# Minibinder substitutions against a bacterial MarR family transcriptional regulator

Target sequence: MDRALAHLNVTPPQFGVMTMIKAYPELSSADLARMSLLTPQTVGVIIANLDRAALIARSPHPVHGRILRISLTEQGSSLLAECRLQVESLEQELIAGFTEAEETTIRRWLVSVATGV

Starting binder sequence: SEDPIALVKRLLRKALEKRGKGSPEAVEEAFQALLRRLEEIRRRNRPYRGDPKFRELIEEMPLREFVLPVIEAQ

Predicted starting complex, target first:
């Protein structure tokens, strides 16, 4: 598994998009772009690349005005899980020197500003 | 420790210091950029603001996803 992670070069934006797809498996690419930290054009390129790599699946029957649904494949879900382990290691370097309570306070503040609640 | 803004600025300073920066001015600039980015996320996701999945998505995102874009120059 560690060798697979070394062979899979997933960028932070790709990780973010896969995370959103897992959380909201029936959203369109336009909806995902609205939720993302990225521009709609960047999300579109990422989705096309994920599709080409067989990491996502699109709902069938795209027609004029119809919304195309997006979900992770089994390969995509497995890759995301591997990425989360790697990102957690890098995350620990960034948060080193903060207590769990301090990290929770930071995250609550981010949520508060990002949601308005 | 109780002031979330002070904690966020401490996180930003840590990340900036790894790039040879970390002046109070650089930290403040990064913080304002982070605020603008979070407000944009809020506007983009207005229909989802009360949705527990959306709150969880933001809460579970690695902190580096919020920090790196605001400390990297264009």
């Amino acid at each position: 598994m560690d060798r697979a992670l070394a062979h899979l070069n997933v960028t932070p934006p790709q990780f973010g998009v896969m995370t959103m797809i897992k959380a909201y498996p029936e959203l369109s690419s336009a909806d995902l772009a609205r939720m993302s930290l990225l521009t709609p054009q960047t999300v579109g390129v990422i989705i096309a690349n994920l599709d080409r790599a067989a990491l996502i699946a699109r709902s069938p029957h795209p027609v004029h005005g119809r919304i195309l649904r997006i979900s992770l494949t089994e390969q995509g879900s497995s890759l995301l899980a591997e990425c989360r382990l790697q990102v957690e290691s890098l995350e620990q370097e960034l948060i080193a020197g903060f207590t769990e309570a301090e990290e929770t306070t930071i995250r609550r503040w981010l949520v508060s500003v990002a949601t308005g609640v | 420790s109780e002031d979330p803004i002070a904690l966020v600025k401490r996180l930003l300073r840590k990340a900036l210091e790894k790039r040879g920066k970390g002046s109070p001015e650089a930290v403040e600039e990064a913080f304002q950029a982070l605020l603008r980015r979070l407000e944009e996320i809020r506007r983009r996701n207005r229909p989802y603001r009360g949705d527990p999945k959306f709150r969880e998505l933001i809460e579970e995102m690695p902190l580096r996803e919020f920090v790196l874009p605001v400390i990297e120059a264009q």

Every structure and binding outcome here is computed rather than measured.

## Isoleucine 41 to tyrosine, proline 62 to glycine

How does this candidate fare against the starting binder?

Prediction: It fares better and becomes the parent sequence. In helix 2, Tyr41 keeps isoleucine's contact with target Leu37 and also reaches Met35, hydrogen-bonding to its backbone. Tyrosine's ring and hydroxyl may suit this greasy loop edge. In helix 3, Gly62 gives up proline's contacts with target Phe15 and Val87. Either substitution could drive the gain.

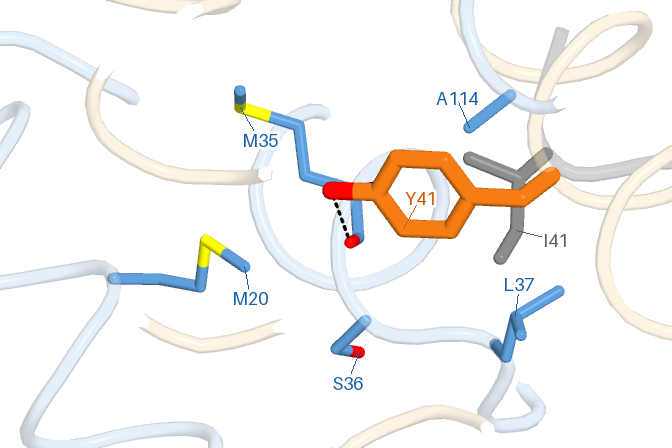
Isoleucine 41 to tyrosine near target Met35 and Leu37, with the old side chain gray, the new orange and target residues blue. Only one of the repeated predictions is pictured each time, with dashes for its possible hydrogen bonds; the text follows the consensus of the predictions, so the two can differ.

## Leucine 11 to aspartate, lysine 14 to glutamate, arginine 37 to lysine

Would these substitutions mature affinity?

Prediction: No, they erode it sharply, leaving no reliable binding mode. In the parent sequence's helix 1, Leu11 nestles against target Leu94, Phe98 and Ile106, while Lys14 hydrogen-bonds to the backbone of Glu93, Leu94 and Ala96. Acids probably suit neither a hydrophobic patch nor backbone carbonyls. Binder Arg37 borders target Leu37.

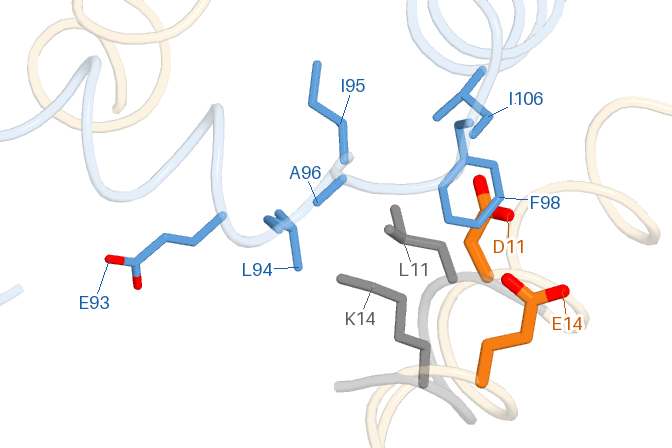
Leucine 11 to aspartate and lysine 14 to glutamate, overlaid on the earlier pose near target Glu93, Leu94 and Phe98.

## Leucine 35 to phenylalanine, leucine 38 to phenylalanine

What is the consequence for target engagement?

Prediction: Probably much weaker engagement, with the binder's placement uncertain. Both helix 2 leucines lie against target Trp109, and Leu38 also meets Leu110, Val113 and Ala114. Rigid rings may be too bulky here.

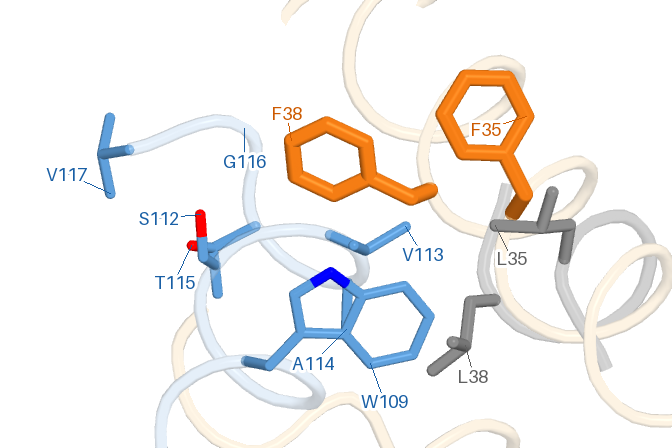
Leucines 35 and 38 to phenylalanine, overlaid on the earlier pose near target Trp109 and Val113.

## Glutamate 40 to aspartate, arginine 55 to aspartate

Does this candidate raise binding?

Prediction: It doesn't; it lowers it greatly, and the binder shifts. Glu40 in helix 2 touches target Leu37, while Arg55 in helix 3 meets Val111 and Val117 and hydrogen-bonds to Thr115. Neither aspartate holds a lasting contact, perhaps for lack of reach.

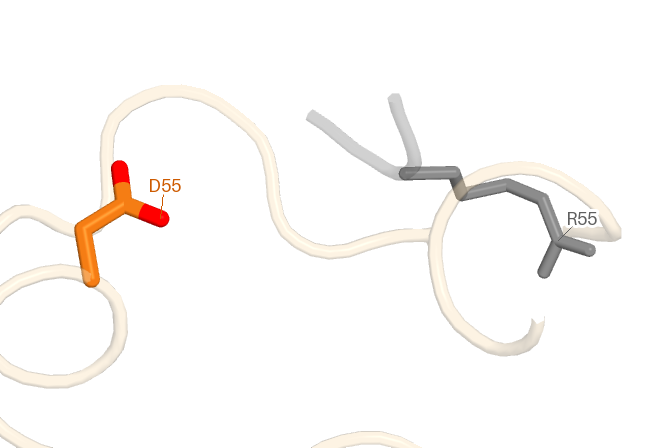
Arginine 55 to aspartate, with the old binder overlaid on the new pose and no target residue close enough to draw.

## Leucine 7 to serine, arginine 37 to glutamate, isoleucine 58 to leucine

How does this candidate compare with the parent sequence?

Prediction: It fares far worse, with no dependable placement. Leu7 in helix 1 covers target Glu102, Thr105 and Ile106, which small, polar serine probably cannot do. Charge reversal beside target Leu37, or reshaping binder Ile58 against target Val111 and Ala114, may contribute.

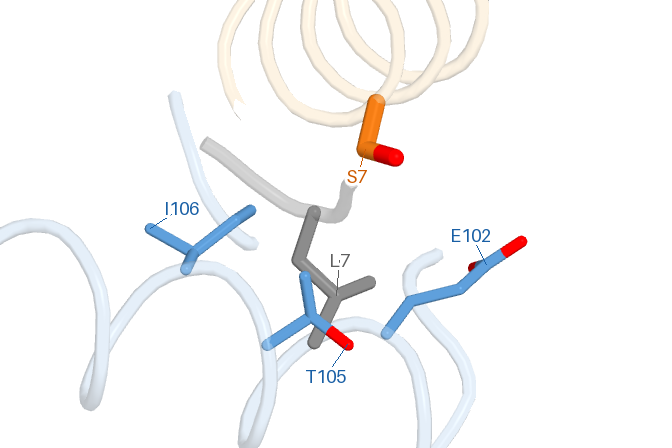
Leucine 7 to serine near target Glu102, Thr105 and Ile106.

## Arginine 44 to lysine, glutamate 60 to aspartate, arginine 64 to threonine

Would these count as affinity-maturing substitutions?

Prediction: No, affinity stays flat, so the parent sequence stands. Lys44 in helix 2 replaces arginine's hydrogen bonds to the backbone of target Ala33 and Leu38 with bonding to Ser36. In helix 3, positions 60 and 64 lose their salt bridges to target Arg84 and Glu91, respectively. Removing the binder's positive charge near target Arg84 may compensate.

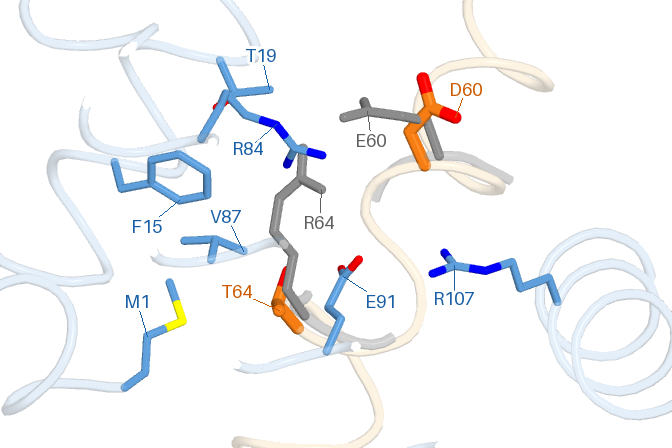
Arginine 64 to threonine and glutamate 60 to aspartate near target Arg84, Val87 and Glu91.

## Arginine 49 to threonine, lysine 53 to arginine, arginine 64 to threonine

What happens to target engagement?

Prediction: Probably much weaker engagement, in a shifted pose. Position 49 in helix 2 now only grazes target Thr115. In helix 3, Arg53 loses lysine's hold on target Ala23 and Tyr24, and Thr64 disengages. Since the previous candidate tolerates Thr64, suspicion falls on the other substitutions.

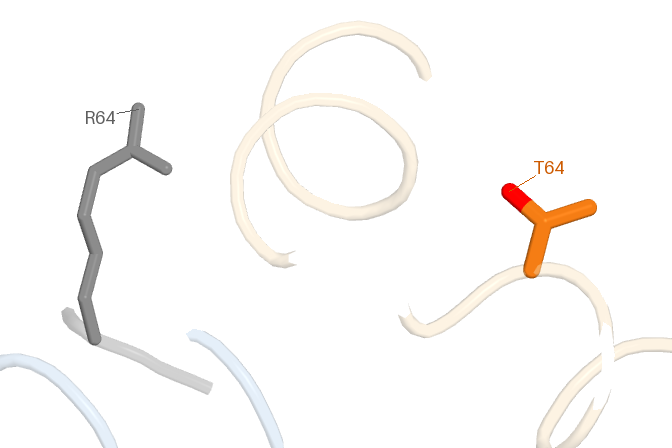
Arginine 64 to threonine, with the old binder overlaid on the new pose and no target residue near enough to draw.

## Isoleucine 5 to valine, glycine 62 to serine, phenylalanine 66 to isoleucine

Do these substitutions raise binding?

Prediction: They don't; they lower it. In helix 3, Ser62 gains a hydrogen bond to target Glu91, and Ile66 settles against Leu37 and Leu110. However, the shorter Val5 in helix 1 scarcely reaches target Trp109, and binder Lys53 loses its hydrogen bond to target Ala23. These losses may outweigh the gains.

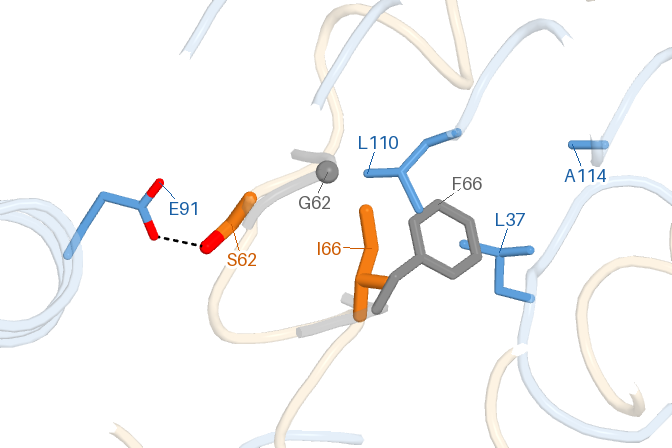
Phenylalanine 66 to isoleucine and glycine 62 to serine near target Leu37, Glu91 and Leu110.

## Proline 4 to arginine, arginine 37 to phenylalanine, tyrosine 41 to leucine

How does this candidate fare against the parent sequence?

Prediction: It fares far worse, and its position is unresolved. Compact Pro4 in helix 1 rests on target Thr105 and Trp109, where arginine may fit poorly. Binder positions 37 and 41 both flank target Leu37, and leucine lacks tyrosine's hydroxyl for bonding to target Met35.

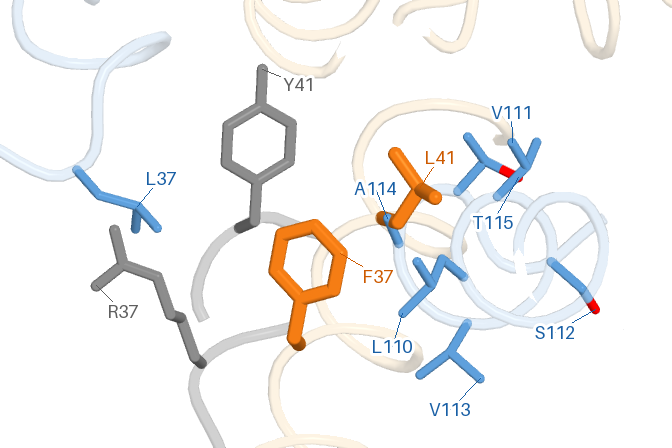
Tyrosine 41 to leucine and arginine 37 to phenylalanine, overlaid on the earlier pose near target Leu37 and Ala114.

## Glutamate 40 to lysine, methionine 61 to tyrosine

Would this pair mature affinity?

Prediction: No, it erodes affinity severely, and no convincing complex emerges. Flexible Met61 in helix 3 fits against target Met20, where a ring may crowd. Charge reversal beside target Leu37 could also be responsible.

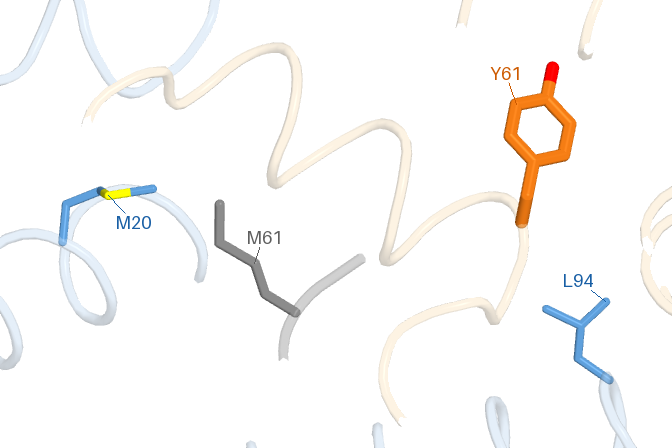
Methionine 61 to tyrosine, overlaid on the earlier pose near target Met20 and Leu94.

## Leucine 34 to valine, leucine 38 to isoleucine, tyrosine 48 to arginine

What follows for target engagement?

Prediction: Probably no change, and the parent sequence stays. Along helix 2, Val34 loses target Leu110, while Ile38 keeps Val113 and Ala114 but loses Trp109 and Leu110. Arg48, replacing a peripheral tyrosine, forms a salt bridge with target Asp31, though near positive Arg34. Binder Leu63 and Phe66 now meet target Leu110, possibly offsetting the losses.

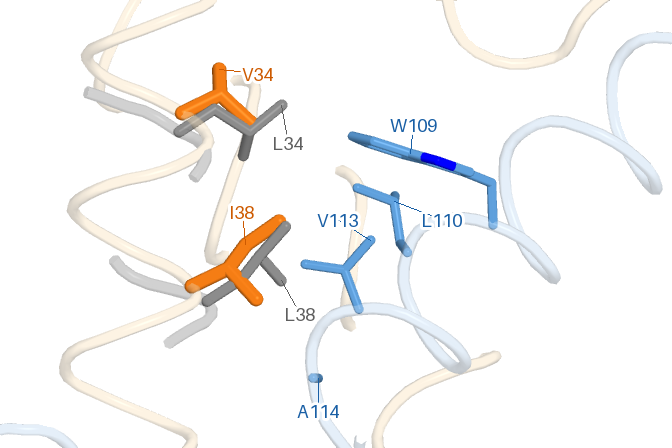
Leucine 38 to isoleucine and leucine 34 to valine near target Trp109, Leu110 and Val113.

## Glutamate 40 to isoleucine, arginine 55 to leucine

Does this pair raise binding?

Prediction: It doesn't; it lowers it steeply, with no trustworthy docking. Leucine cannot reproduce Arg55's side-chain hydrogen bond to target Thr115. Isoleucine looks compatible with target Leu37, so contacts alone do not explain any harm at binder position 40.

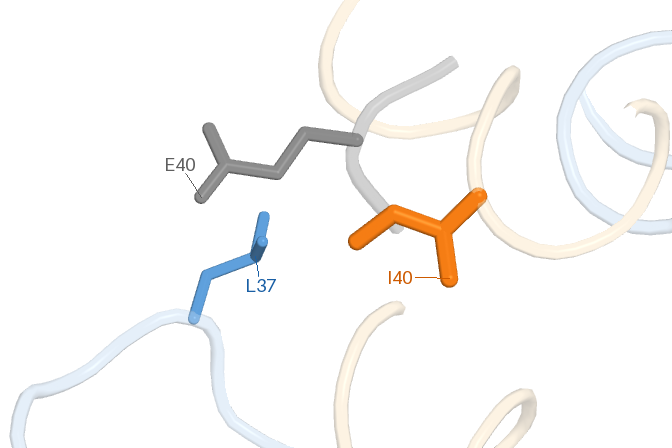
Glutamate 40 to isoleucine, overlaid on the earlier pose near target Leu37.

## Arginine 44 to leucine, proline 47 to lysine, glycine 62 to proline

How does this candidate measure up to the parent sequence?

Prediction: It fares worse. Leu44 touches target Met35 but forfeits arginine's hydrogen bonds to the backbone of Ala33 and Leu38, and binder Tyr41 loses its bond to target Met35. Lys47 in helix 2 only brushes target Asp31, and the restored Pro62 makes slight contact. Lost hydrogen bonding is a plausible cause.

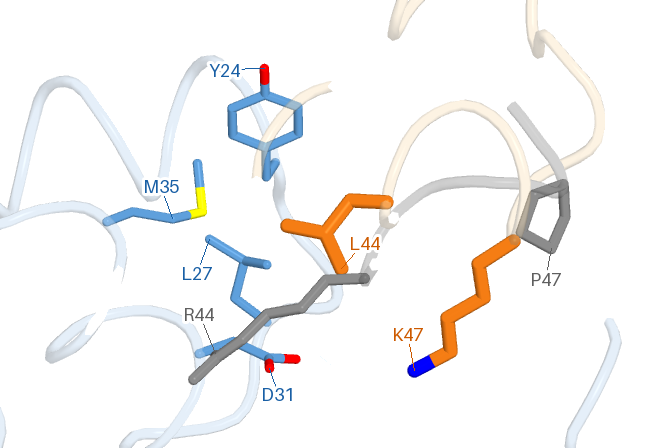
Arginine 44 to leucine and proline 47 to lysine near target Asp31 and Met35, with the old binder overlaid on the new pose.

## Leucine 7 to serine, lysine 14 to arginine, arginine 42 to phenylalanine

Are these substitutions affinity-maturing?

Prediction: No, they erode affinity heavily, leaving the pose uncertain. Serine again removes Leu7's hydrophobic bulk. Arg14 keeps the charge but may fit the backbone around target Leu94 poorly, while Phe42 puts a ring in helix 2 beside target Ala114 and Thr115. Their effects cannot be separated.

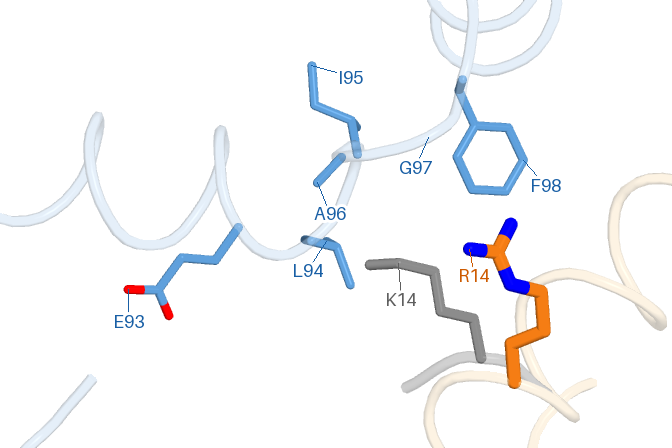
Lysine 14 to arginine, overlaid on the earlier pose near target Glu93, Leu94 and Ala96.

## Alanine 15 to phenylalanine, lysine 53 to tryptophan

What do these substitutions mean for target engagement?

Prediction: Probably far weaker engagement, without a credible binding mode. Ala15 in helix 1 just reaches target Leu94, and Lys53 lies along target Tyr24 while hydrogen-bonding to Ala23's backbone. Large rings may crowd either site.

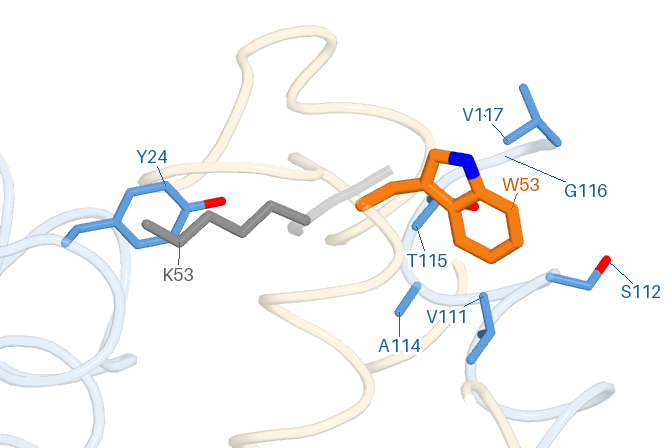
Lysine 53 to tryptophan, overlaid on the earlier pose near target Tyr24 and Thr115.

## Tyrosine 48 to asparagine, glutamate 60 to aspartate, glutamate 65 to glutamine

Does this candidate raise binding?

Prediction: It does, and it becomes the parent sequence. Asp60 preserves glutamate's salt bridge to target Arg84 and backbone hydrogen bond to Arg107. Asn48 and, in helix 3, Gln65 only skim the target around Met35. Elsewhere, binder Leu11 reaches target Ile95, and binder Arg42 gains a backbone hydrogen bond with target Ala114. The substituted residues' own contacts do not explain the gain.

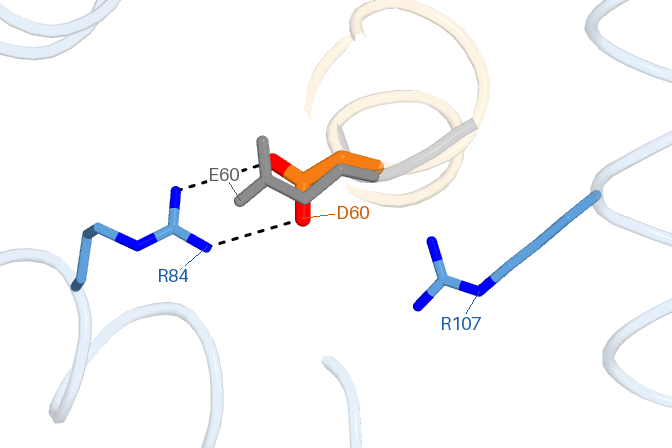
Glutamate 60 to aspartate near target Arg84 and Arg107.

## Asparagine 48 to arginine, arginine 64 to threonine, valine 67 to isoleucine

How does this candidate fare against the new parent sequence?

Prediction: It fares about equally and is not kept. Arg48 gains a salt bridge to target Asp31, but the bridges from binder positions 64 and 60 to target Glu91 and Arg84 disappear, perhaps cancelling the benefit. In helix 3, Ile67 meets target Leu94 and Leu110, as valine does.

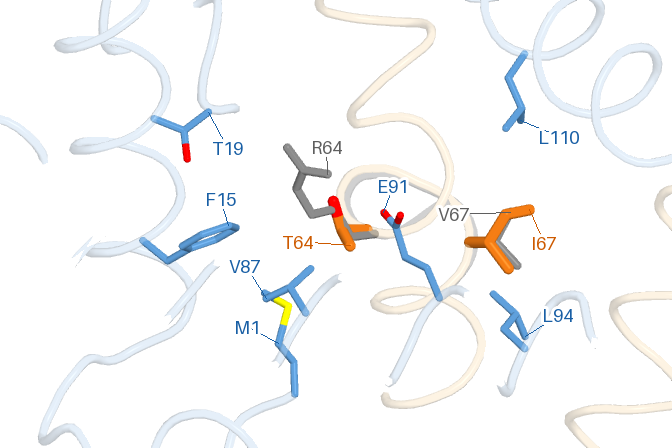
Arginine 64 to threonine and valine 67 to isoleucine near target Glu91, Leu94 and Leu110.

## What does this target want from a binder?

The best design carries Tyr41, Asn48, Asp60, Gly62 and Gln65. It is predicted to bind far better than the starting binder, with a confidently modelled interface.

Final binder sequence: SEDPIALVKRLLRKALEKRGKGSPEAVEEAFQALLRRLEEYRRRNRPNRGDPKFRELIEDMGLRQFVLPVIEAQ

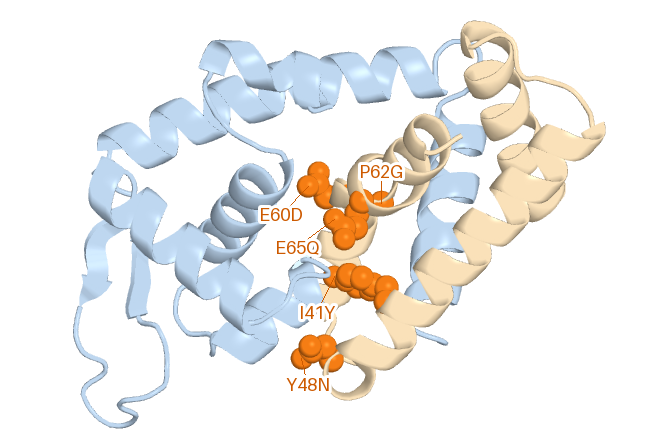
The final complex, with the target pale blue, the binder pale orange and side chains differing from the start as orange spheres.

The predictions favor hydrophobic cover for the target surface around Leu94, Phe98, Ile106, Trp109 and Leu110. Binder Pro4, Ile5, Leu7, Val8, Leu11, Phe31, Leu34, Leu35, Leu38 and Val67 supply it, mostly through aliphatic side chains.

Around that core, they favor hydrogen-bond donors facing exposed target backbone: binder Lys14 near target Leu94, Tyr41 and Arg44 around target Met35 and Leu38, and Lys53 at target Ala23. Binder Arg10, Asp60 and Arg64 pair with target Glu102, Arg84 and Glu91, although the latter pairings appear dispensable in some candidates.

The predictions disfavor polar residues at binder positions 7 and 11, larger rings at 35 and 38, and replacing Glu40, Lys53 or Arg55. Because substitutions always come in groups, these cautions are inferences about each position.